The target is an RTX toxin-activating lysine-acyltransferase from unclassified Roseateles; the sequence shown may be one domain of it.

Target sequence: MKGEADVNHRRANEDIGAMVRFAGARPSHGGTSLARFSHALSFAHGLGQTKVFYNGFGQCTGFVVWALLVPDVERRVIRTKRLELHDFEWNEGDSLWIIDFLTRPGSLRPALEYMRDELFKDYRTVSYGRNRNGELVFKRAGRDSKSAFWSSAGDPSREGT

Starting binder, a minibinder of 82 residues: EPVRASVRKIGDELEITLREGSDEVTARIPISDILRNGNLATSPVSLGDRRIYILAKAFRDEARGRPRVRVNAYGNRLIVDL

Structure prediction before any mutation:
Amino acid sequence: MKGEADVNHRRANEDIGAMVRFAGARPSHGGTSLARFSHALSFAHGLGQTKVFYNGFGQCTGFVVWALLVPDVERRVIRTKRLELHDFEWNEGDSLWIIDFLTRPGSLRPALEYMRDELFKDYRTVSYGRNRNGELVFKRAGRDSKSAFWSSAGDPSREGT
Amino acid sequence: EPVRASVRKIGDELEITLREGSDEVTARIPISDILRNGNLATSPVSLGDRRIYILAKAFRDEARGRPRVRVNAYGNRLIVDL
């Protein structure tokens, strides 16, 4: 009853801590509520809907957090321009939405390739937001498109969440 | 390989079993708690080195039959008739 509890706490704490620290160093997250952000990360982590990228030295090089939305929630998110989810909304549906995705320079392409080829291989579309002149703009990319998100040629950059 | 989940009704509880390789954990959720709240997220359970939340939501089909529960656990989606 001892060793597993310790390991479970360390794994969750390590991943969540890495995501919080990584995001906290970014201007895009400077105004984020710690309580709301840490809850969302902890909750998504416990659903299996986070992935933290570590290099060979154990340093976090980025992370991705996603949700699977039903059409009603998707329409609300698009209408309100707010990716704010109640706990039950995180995996009600089949529409893949990137809730947060950050990488350090140079790590974007490997992360996108992993997401395309492994993590999200069974999804045909992905939806995500990007900041454009201070406004959140949503995009949806299909595997049949030439979107940089799905491109086999890769894209040297990905716009922010 | 992937985390797998199963669910069964045992008396007044739902028993959810999660498996990954040789790791296994079972959680029990009183059906009355699900029906009273309409939905709930469990306290996390440990499966090996994973900390997993289980979501349960009560709903009723148009057929007006007995209520049903959707259980979501680490990428698994299960429907249970009550």
């Amino acid at each position: 009853m001892k060793g597993e509890a310790d390991v479970n706490h360390r794994r969750a704490n390590e991943d969540i801590g890495a995501m919080v620290r990584f995001a906290g160093a970014r201007p895009s997250h400077g105004g984020t509520s710690l309580a709301r952000f840490s809850h969302a990360l902890s909750f998504a982590h416990g659903l299996g809907q986070t992935k933290v990228f570590y290099n060979g030295f154990g340093q976090c090089t980025g992370f991705v957090v996603w949700a699977l939305l039903v059409p009603d929630v998707e329409r609300r998110v698009i209408r309100t321009k707010r990716l704010e989810l109640h706990d039950f909304e995180w995996n009600e549906g089949d529409s893949l939405w990137i809730i947060d995705f950050l990488t350090r320079p140079g790590s974007l392409r490997p992360a996108l390739e992993y997401m395309r080829d492994e993590l999200f291989k069974d999804y045909r579309t992905v939806s995500y937001g990007r900041n454009r002149n201070g406004e959140l703009v949503f995009k949806r990319a299909g595997r049949d498109s030439k979107s940089a998100f799905w491109s086999s040629a890769g894209d040297p950059s990905r716009e922010g969440t | 390989e992937p985390v797998r989940a199963s669910v069964r009704k045992i008396g007044d509880e739902l028993e959810i079993t999660l498996r990954e390789g040789s790791d296994e954990v079972t959680a029990r959720i009183p059906i009355s708690d699900i029906l009273r709240n309409g939905n709930l997220a469990t306290s996390p359970v440990s499966l090996g080195d994973r900390r997993i939340y289980i979501l349960a939501k009560a709903f009723r089909d148009e057929a007006r039959g007995r209520p049903r529960v959707r259980v979501n656990a680490y990428g698994n989606r299960l429907i249970v008739d009550l």

All structures and binding effects described here were computed from models; none was measured in an experiment.

Design 1: Ala41 to Gly, Arg50 to Asn, Tyr53 to Leu

The starting binder served as the first baseline. Its Ala41, on strand 4, packed against target Phe43. On strand 5, Arg50 lay near target Arg11, a like charge, while Tyr53 packed on target Phe43 and Gly46 and shared a backbone-to-backbone hydrogen bond with Gly46. Together, the three mutations were predicted to be damaging, and the baseline stayed. The model gave no reliable placement for the new residues. A likely factor is the loss of apolar and aromatic surface near Phe43, though the mutations were not separated.

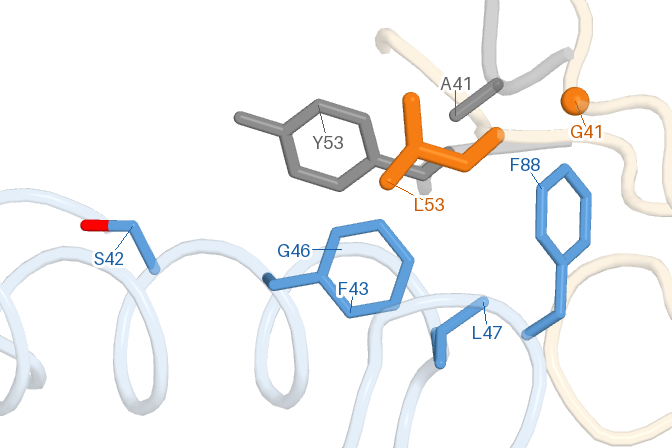
Binder mutations Tyr53 to Leu and Ala41 to Gly near target Phe43, Gly46, Leu47 and Phe88, with the old side chains in gray, the new in orange and the target in blue. The close-ups each come from a single predicted structure, whose polar contacts are dashed; the text follows the consensus of the predictions, so the two can differ.

Design 2: Leu40 to Ile, Asp49 to Leu, Leu55 to Asn

Leu40, on strand 4, had no steady contact with the target. Asp49, in the following loop, formed a salt bridge with target Arg11. Leu55, on strand 5, packed against target Phe43, Leu47 and Phe88. With all three replaced, predicted binding was reduced, so the baseline was kept. The new contacts could not be assigned with confidence. Two of the mutations plausibly hurt: leucine cannot pair with the charge of Arg11, and polar asparagine suits an apolar pocket poorly.

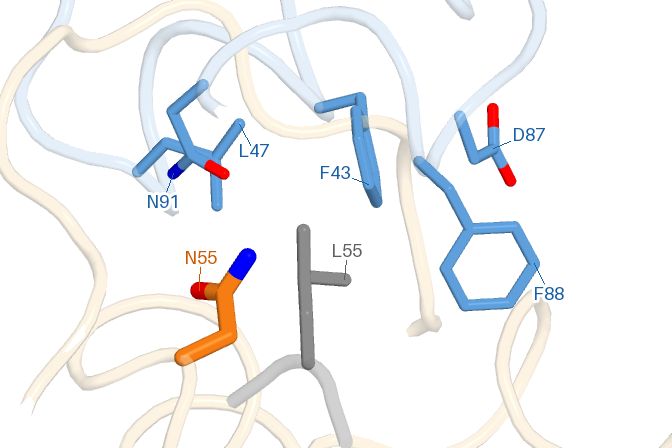
Binder mutation Leu55 to Asn, laid onto the earlier design's pose, near target Phe43, Leu47, Phe88 and Asn91.

Design 3: Gly75 to Gln

Gly75 sits in the loop before the binder's last strand, where it made only slight contact with target Leu47. This single mutation left predicted binding unchanged, and the baseline did not move. The glutamine side chain did find a partner in the model, with a hydrogen bond to the backbone of target Gly48 and packing against the same residue. The extra contact brought no predicted gain, perhaps because a polar side chain gives up contact with water to make it.

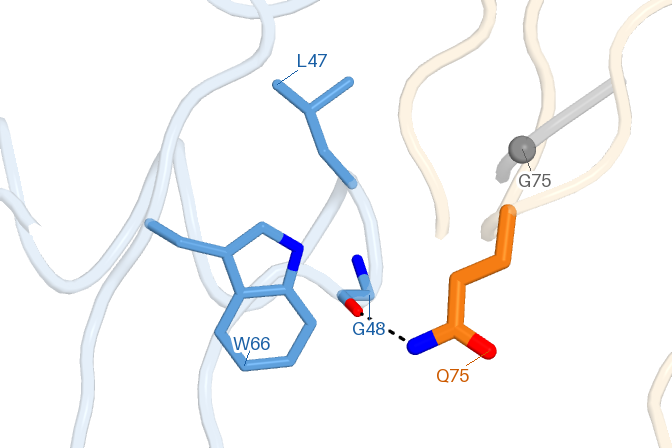
Binder mutation Gly75 to Gln near target Leu47, Gly48 and Trp66.

Design 4: Asn39 to Gly, Arg51 to Ala, Tyr53 to Phe

In the loop before strand 4, Asn39 packed on target Phe88. Arg51, on strand 5, packed on target Ala12 and hydrogen-bonded to Ser42. Tyr53 held the contacts with Phe43 and Gly46 described earlier. The calculation disfavored this combination, and the baseline was retained. No dependable new contacts emerged. Phenylalanine keeps the aromatic ring, so the loss may owe more to the two shortened side chains, but nothing here isolates them.

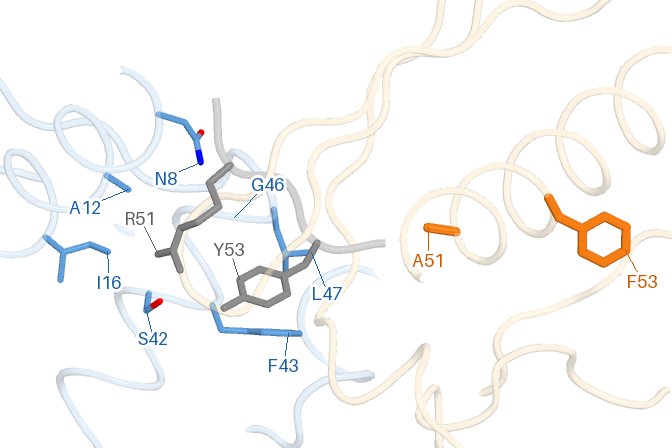
Binder mutations Tyr53 to Phe and Arg51 to Ala, laid onto the earlier design's pose, near target Ala12, Ser42, Phe43 and Gly46.

Design 5: Leu40 to Arg, Ser43 to Ile, Gly75 to Gln

Neither Leu40 nor Ser43, both on strand 4, had a steady target contact, and Gly75 only grazed Leu47. This time the modelled interaction got stronger, and the design became the new baseline. Arg40 packed on target Phe88 and formed a salt bridge with Glu92. Gln75 again hydrogen-bonded to the backbone of Gly48, while Ile43 still touched nothing steadily. Packing by Asn39, Ala41 and Arg51 was lost. Since Gln75 alone had been neutral, the gain probably came from the other changes; the charge pairing of Arg40 with Glu92 is the clearest candidate.

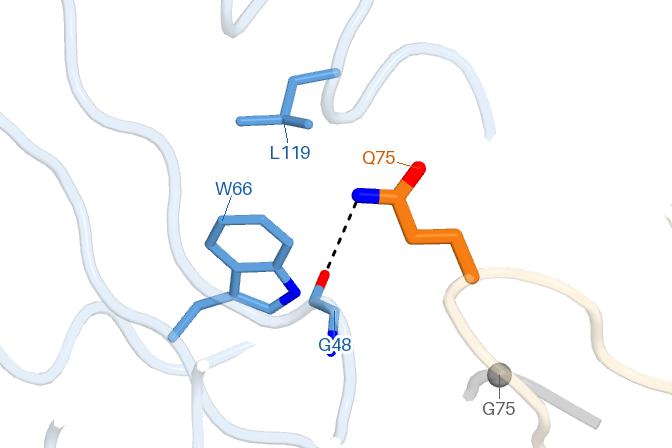
Binder mutation Gly75 to Gln near target Gly48, Trp66 and Leu119.

Design 6: Arg40 to Leu, Ser46 to Asp, Arg51 to His

The baseline's Arg40 carried the contacts with Phe88 and Glu92. Ser46, near the end of strand 4, brushed target Asn8, and Arg51 lightly touched Asn8 and Gly46. The combined mutations caused a large predicted loss, leaving the baseline in place. Leu40 still packed on Phe88 but had no salt bridge. Asp46 gained a hydrogen bond to Asn8 and packed on it, and His51 only grazed Gly46. Losing the charge pair with Glu92 may have outweighed the new polar contact, although the three effects were not separated.

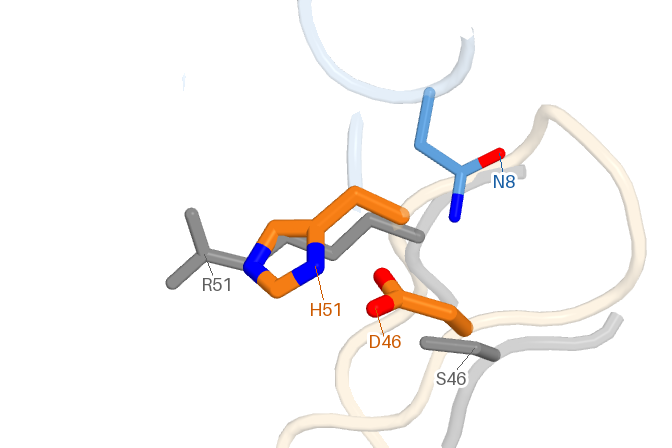
Binder mutations Arg51 to His and Ser46 to Asp near target Asn8.

Design 7: Ile52 to Leu, Leu55 to Pro

Both residues lie on strand 5. Ile52 made marginal contact with target Gly46, while Leu55 packed on Leu47. The pair of mutations was predicted to be strongly damaging, and the baseline stood. The model offered no trustworthy new arrangement. Proline has no backbone NH to donate and often disrupts strands, which may have contributed at position 55.

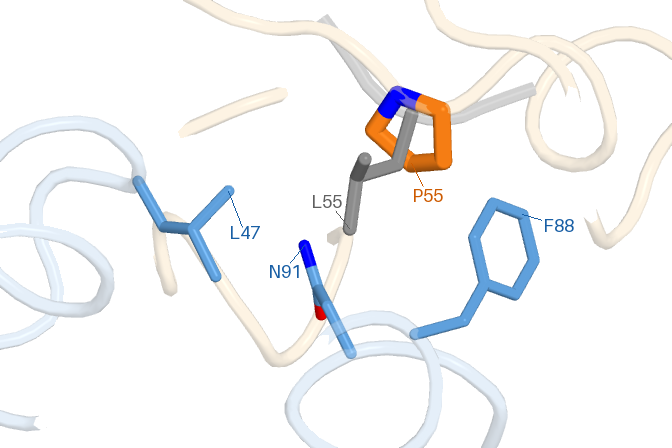
Binder mutation Leu55 to Pro, laid onto the earlier design's pose, near target Leu47, Phe88 and Asn91.

Design 8: Tyr74 to Asn

Tyr74, in the same loop as residue 75, packed against target Leu47 and Gly48. Replacing it greatly weakened the modelled interaction, so the baseline was unchanged. Asn74 had no confidently predicted contacts. Because this was the only mutation, the loss can be assigned to it: asparagine is smaller and polar, and probably cannot replace the broad aromatic surface of tyrosine.

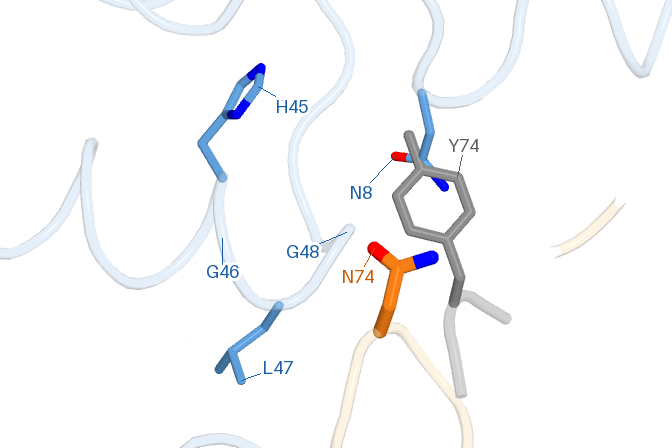
Binder mutation Tyr74 to Asn near target His45, Gly46, Leu47 and Gly48.

Design 9: Gly48 to Ala

Gly48 of the binder, in the loop between strands 4 and 5, touched target Asn8 only lightly. The mutation was predicted to be tolerated, with no real change in binding, and the baseline was kept. Ala48 lightly touched target His9 instead. One added methyl group is small, which probably explains why it made little difference.

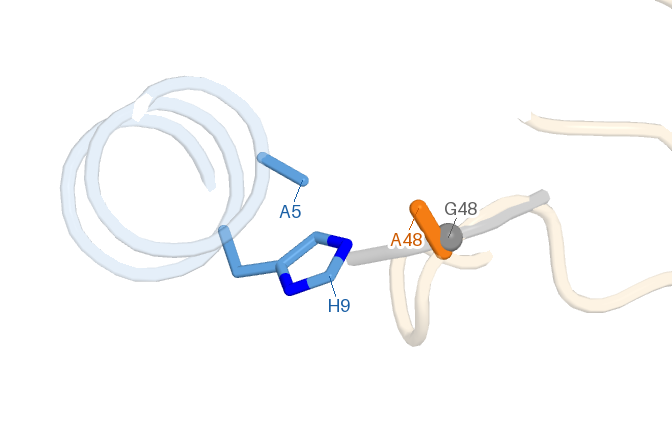
Binder mutation Gly48 to Ala near target Ala5 and His9, with the old binder laid onto the new pose.

Design 10: Ile52 to Val, Tyr53 to Pro, Lys57 to Arg

All three positions are on strand 5. Ile52 grazed target Gly46, Tyr53 packed on Phe43 and Gly46 with its backbone hydrogen bond to Gly46, and Lys57 made slight contact with Glu92. The calculation strongly disfavored the set, and the baseline remained. Without a reliable pose, the contacts do not show which mutation was responsible. Arginine keeps the positive charge of lysine, so charge alone does not account for the loss.

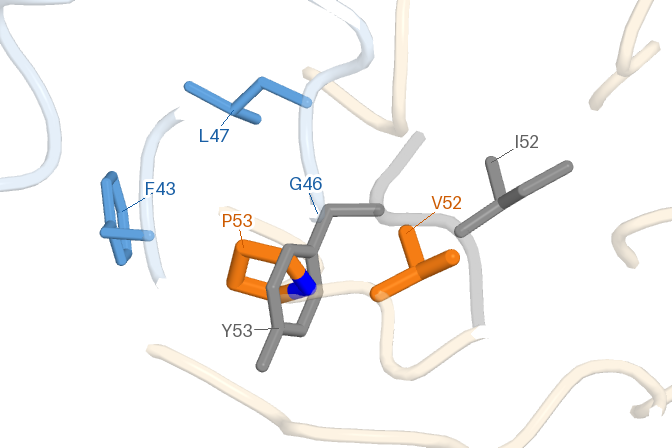
Binder mutations Tyr53 to Pro and Ile52 to Val near target Phe43, Gly46 and Leu47.

Design 11: Ala41 to Trp, Arg70 to Glu, Asn72 to His

Ala41 now lightly touched target Phe88. On strand 6, Arg70 came close to Glu92, and Asn72 hydrogen-bonded to both the side chain and the backbone of Asn91. Predicted binding fell sharply, and the baseline was not replaced. No new contacts were modelled with confidence. Glu70 would put a negative charge near acidic Glu92, a probable source of repulsion, but the large tryptophan or the histidine could also have contributed.

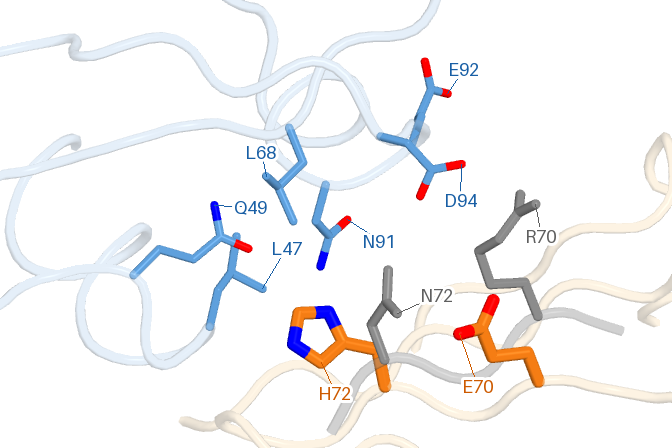
Binder mutations Asn72 to His and Arg70 to Glu near target Leu68, Asn91, Glu92 and Asp94.

Design 12: Gly48 to His

This design returned to Gly48, with its faint contact with target Asn8. Histidine there was predicted to be severely damaging, and the baseline held. Its placement was uncertain. Alanine had been tolerated at the same position, so the likeliest problem is the size of the histidine ring.

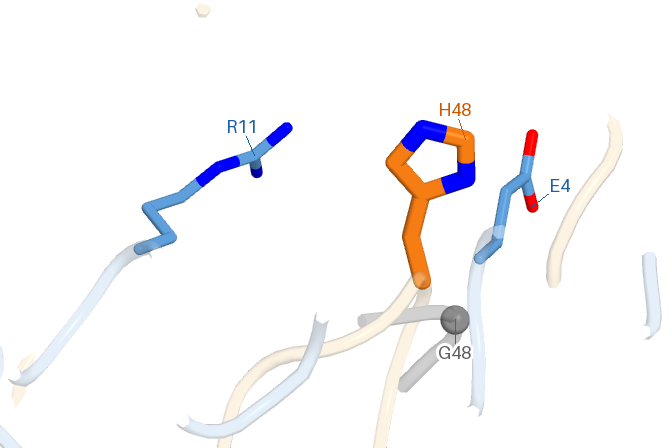
Binder mutation Gly48 to His, laid onto the earlier design's pose, near target Glu4 and Arg11.

Design 13: Thr42 to Ile

Thr42, on strand 4, made only slight contact with target Phe88. The single mutation was predicted to be advantageous, and the design became the baseline. Ile42 packed on both Phe43 and Phe88. Exchanging a polar hydroxyl for more apolar surface probably suits these two aromatic residues.

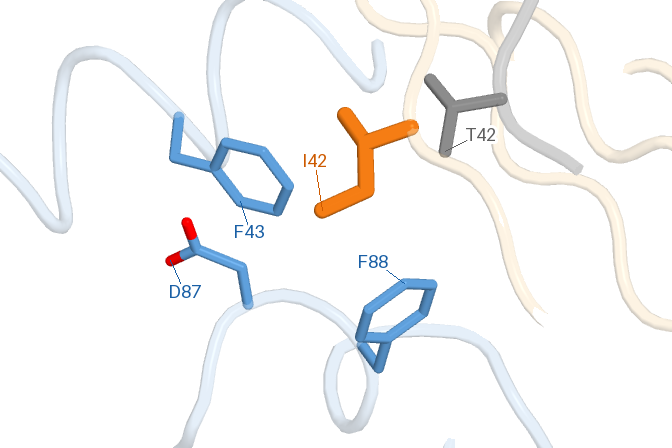
Binder mutation Thr42 to Ile near target Phe43, Asp87 and Phe88.

Design 14: Asp23 to Asn, Tyr53 to Pro, Asn72 to Ala

Asp23, on strand 3, had no steady target contact. Tyr53 kept its packing on Phe43 and Gly46 and its backbone hydrogen bond, and Asn72 kept its hydrogen bonds to Asn91. Predicted binding improved, and the baseline moved to this design. Pro53 packed on Phe43, Gly46 and Leu47, while Ala72 still packed on Asn91. Nearby, Ile42 reached Asp87, Leu55 reached Asn91, and Arg70 hydrogen-bonded to the Asn91 backbone, a bond that Arg77 lost. Pro53 had been part of a failed set before, so its effect seems to depend on its companions or the background. The gain cannot be assigned to one mutation.

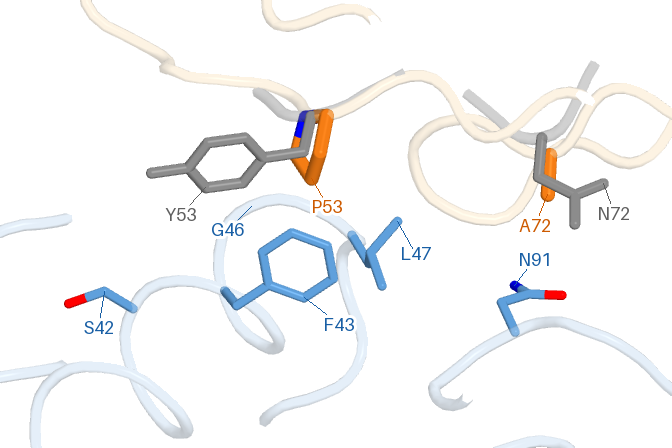
Binder mutations Tyr53 to Pro and Asn72 to Ala near target Phe43, Gly46, Leu47 and Asn91.

Design 15: Gln75 to Met, Arg77 to Ile

Gln75 hydrogen-bonded to the Gly48 backbone through its side chain and to Leu47 backbone-to-backbone. Arg77, on strand 7, hydrogen-bonded to the Gly93 backbone and formed a salt bridge with Asp94. The calculation favored the double mutation, which became the baseline. Met75 kept the backbone bond to Leu47 and packed on Gln49 and Leu68. Ile77 only grazed Leu68 and Asn91, and Asp49 gained packing on Asn8. The apolar contact of Met75 with Leu68 may have helped offset the lost salt bridge, but the two changes were not tested apart.

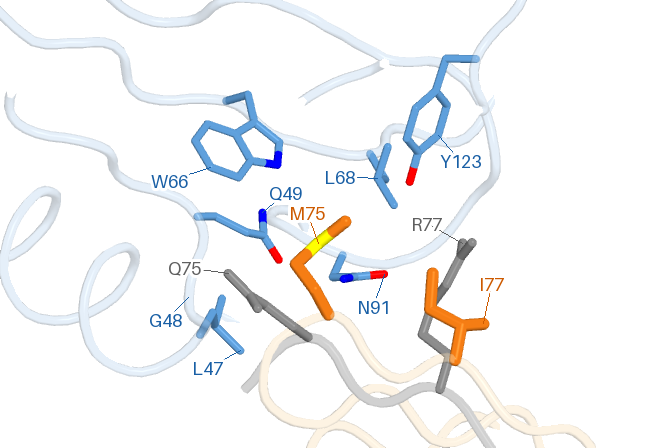
Binder mutations Gln75 to Met and Arg77 to Ile near target Leu47, Gln49, Leu68 and Asn91.

Design 16: Ile42 to Pro, Ile52 to Val, Lys57 to Arg

Ile42 packed on target Asp87 and Phe88, Ile52 brushed Gly46, and Lys57 packed on Phe88 and Glu92 while forming a salt bridge with Glu92. This set brought a large predicted loss, and the baseline survived. The new residues had no dependable pose. Proline offers less apolar side chain than isoleucine, a possible cause, yet Val52 and Arg57 had also appeared together in an earlier failure.

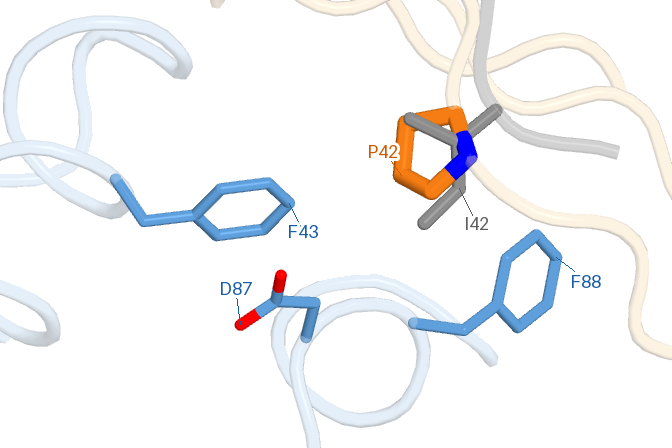
Binder mutation Ile42 to Pro, laid onto the earlier design's pose, near target Phe43, Asp87 and Phe88.

Design 17: Lys57 to His, Arg70 to Ser

Lys57 held its salt bridge with Glu92 and packed on Phe88. Arg70 hydrogen-bonded to the side chain of Asn91 and to the backbones of Asn91 and Gly93, and packed on Glu92. Changing both was predicted to be highly damaging, so the baseline was not displaced. No confident contacts replaced the old ones. Serine is short and uncharged, and histidine is often neutral, so weaker pairing with acidic Glu92 is a reasonable inference.

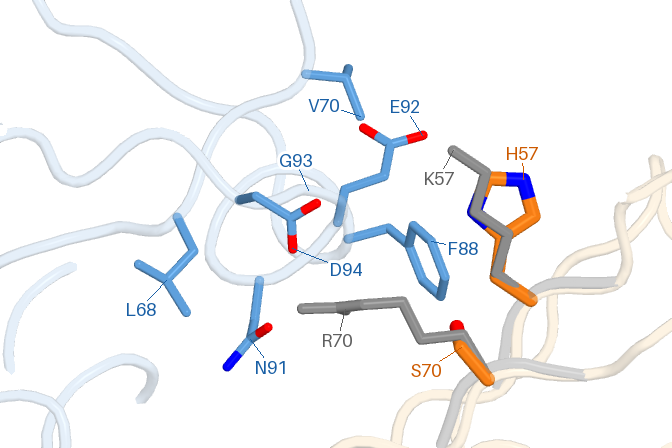
Binder mutations Lys57 to His and Arg70 to Ser, laid onto the earlier design's pose, near target Phe88, Asn91, Glu92 and Gly93.

The best design overall was Design 15, predicted to bind far better than the starting binder.

Final sequence: EPVRASVRKIGDELEITLREGSNEVTARIPISDILRNGNRAIIPVSLGDRRIPILAKAFRDEARGRPRVRVAAYMNILIVDL

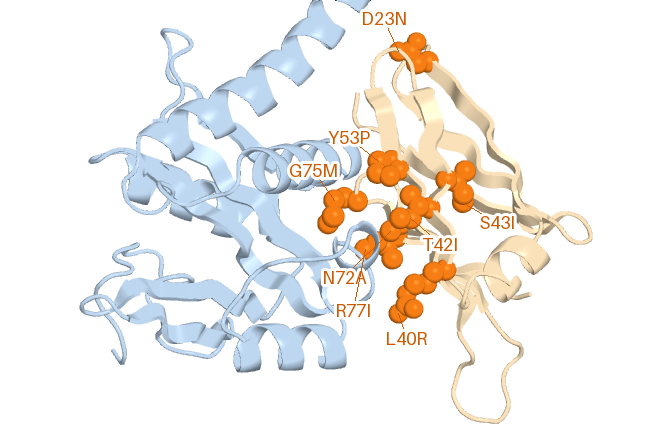
The whole final complex, with the target in pale blue, the binder in pale orange and the side chains that differ from the start shown as orange spheres.

What this target wants from a binder

The predictions favor apolar side chains facing target Phe43, Leu47 and Phe88. Isoleucine at 42 has the clearest support, since it was tested alone. Leucine at 55 is worth keeping, as both sets that replaced it did worse. Tyr74 also matters: asparagine there was damaging by itself.

Around target Glu92, the predictions favor positive charge. Arg40, Lys57 and Arg70 all contact it in the final model, and every set that removed one of them from the baseline lost ground. Even Lys57 to Arg appeared only in failures, though always with other mutations.

At 48, the binder should stay small: glycine and alanine were equivalent, while histidine was harmful. In the neighboring loop, residue 75 can vary. Glutamine was neutral alone, and methionine came with a gain alongside Ile77.

Some polar contacts seem dispensable. Ala72 and Ile77 each gave up hydrogen bonds in designs that improved, though neither was tested alone. Position 53 remains unsettled, since proline appeared in both a failure and a gain. What to avoid, then, is bulk at 48, loss of the aromatic ring at 74 and, with less certainty, loss of positive charge near Glu92.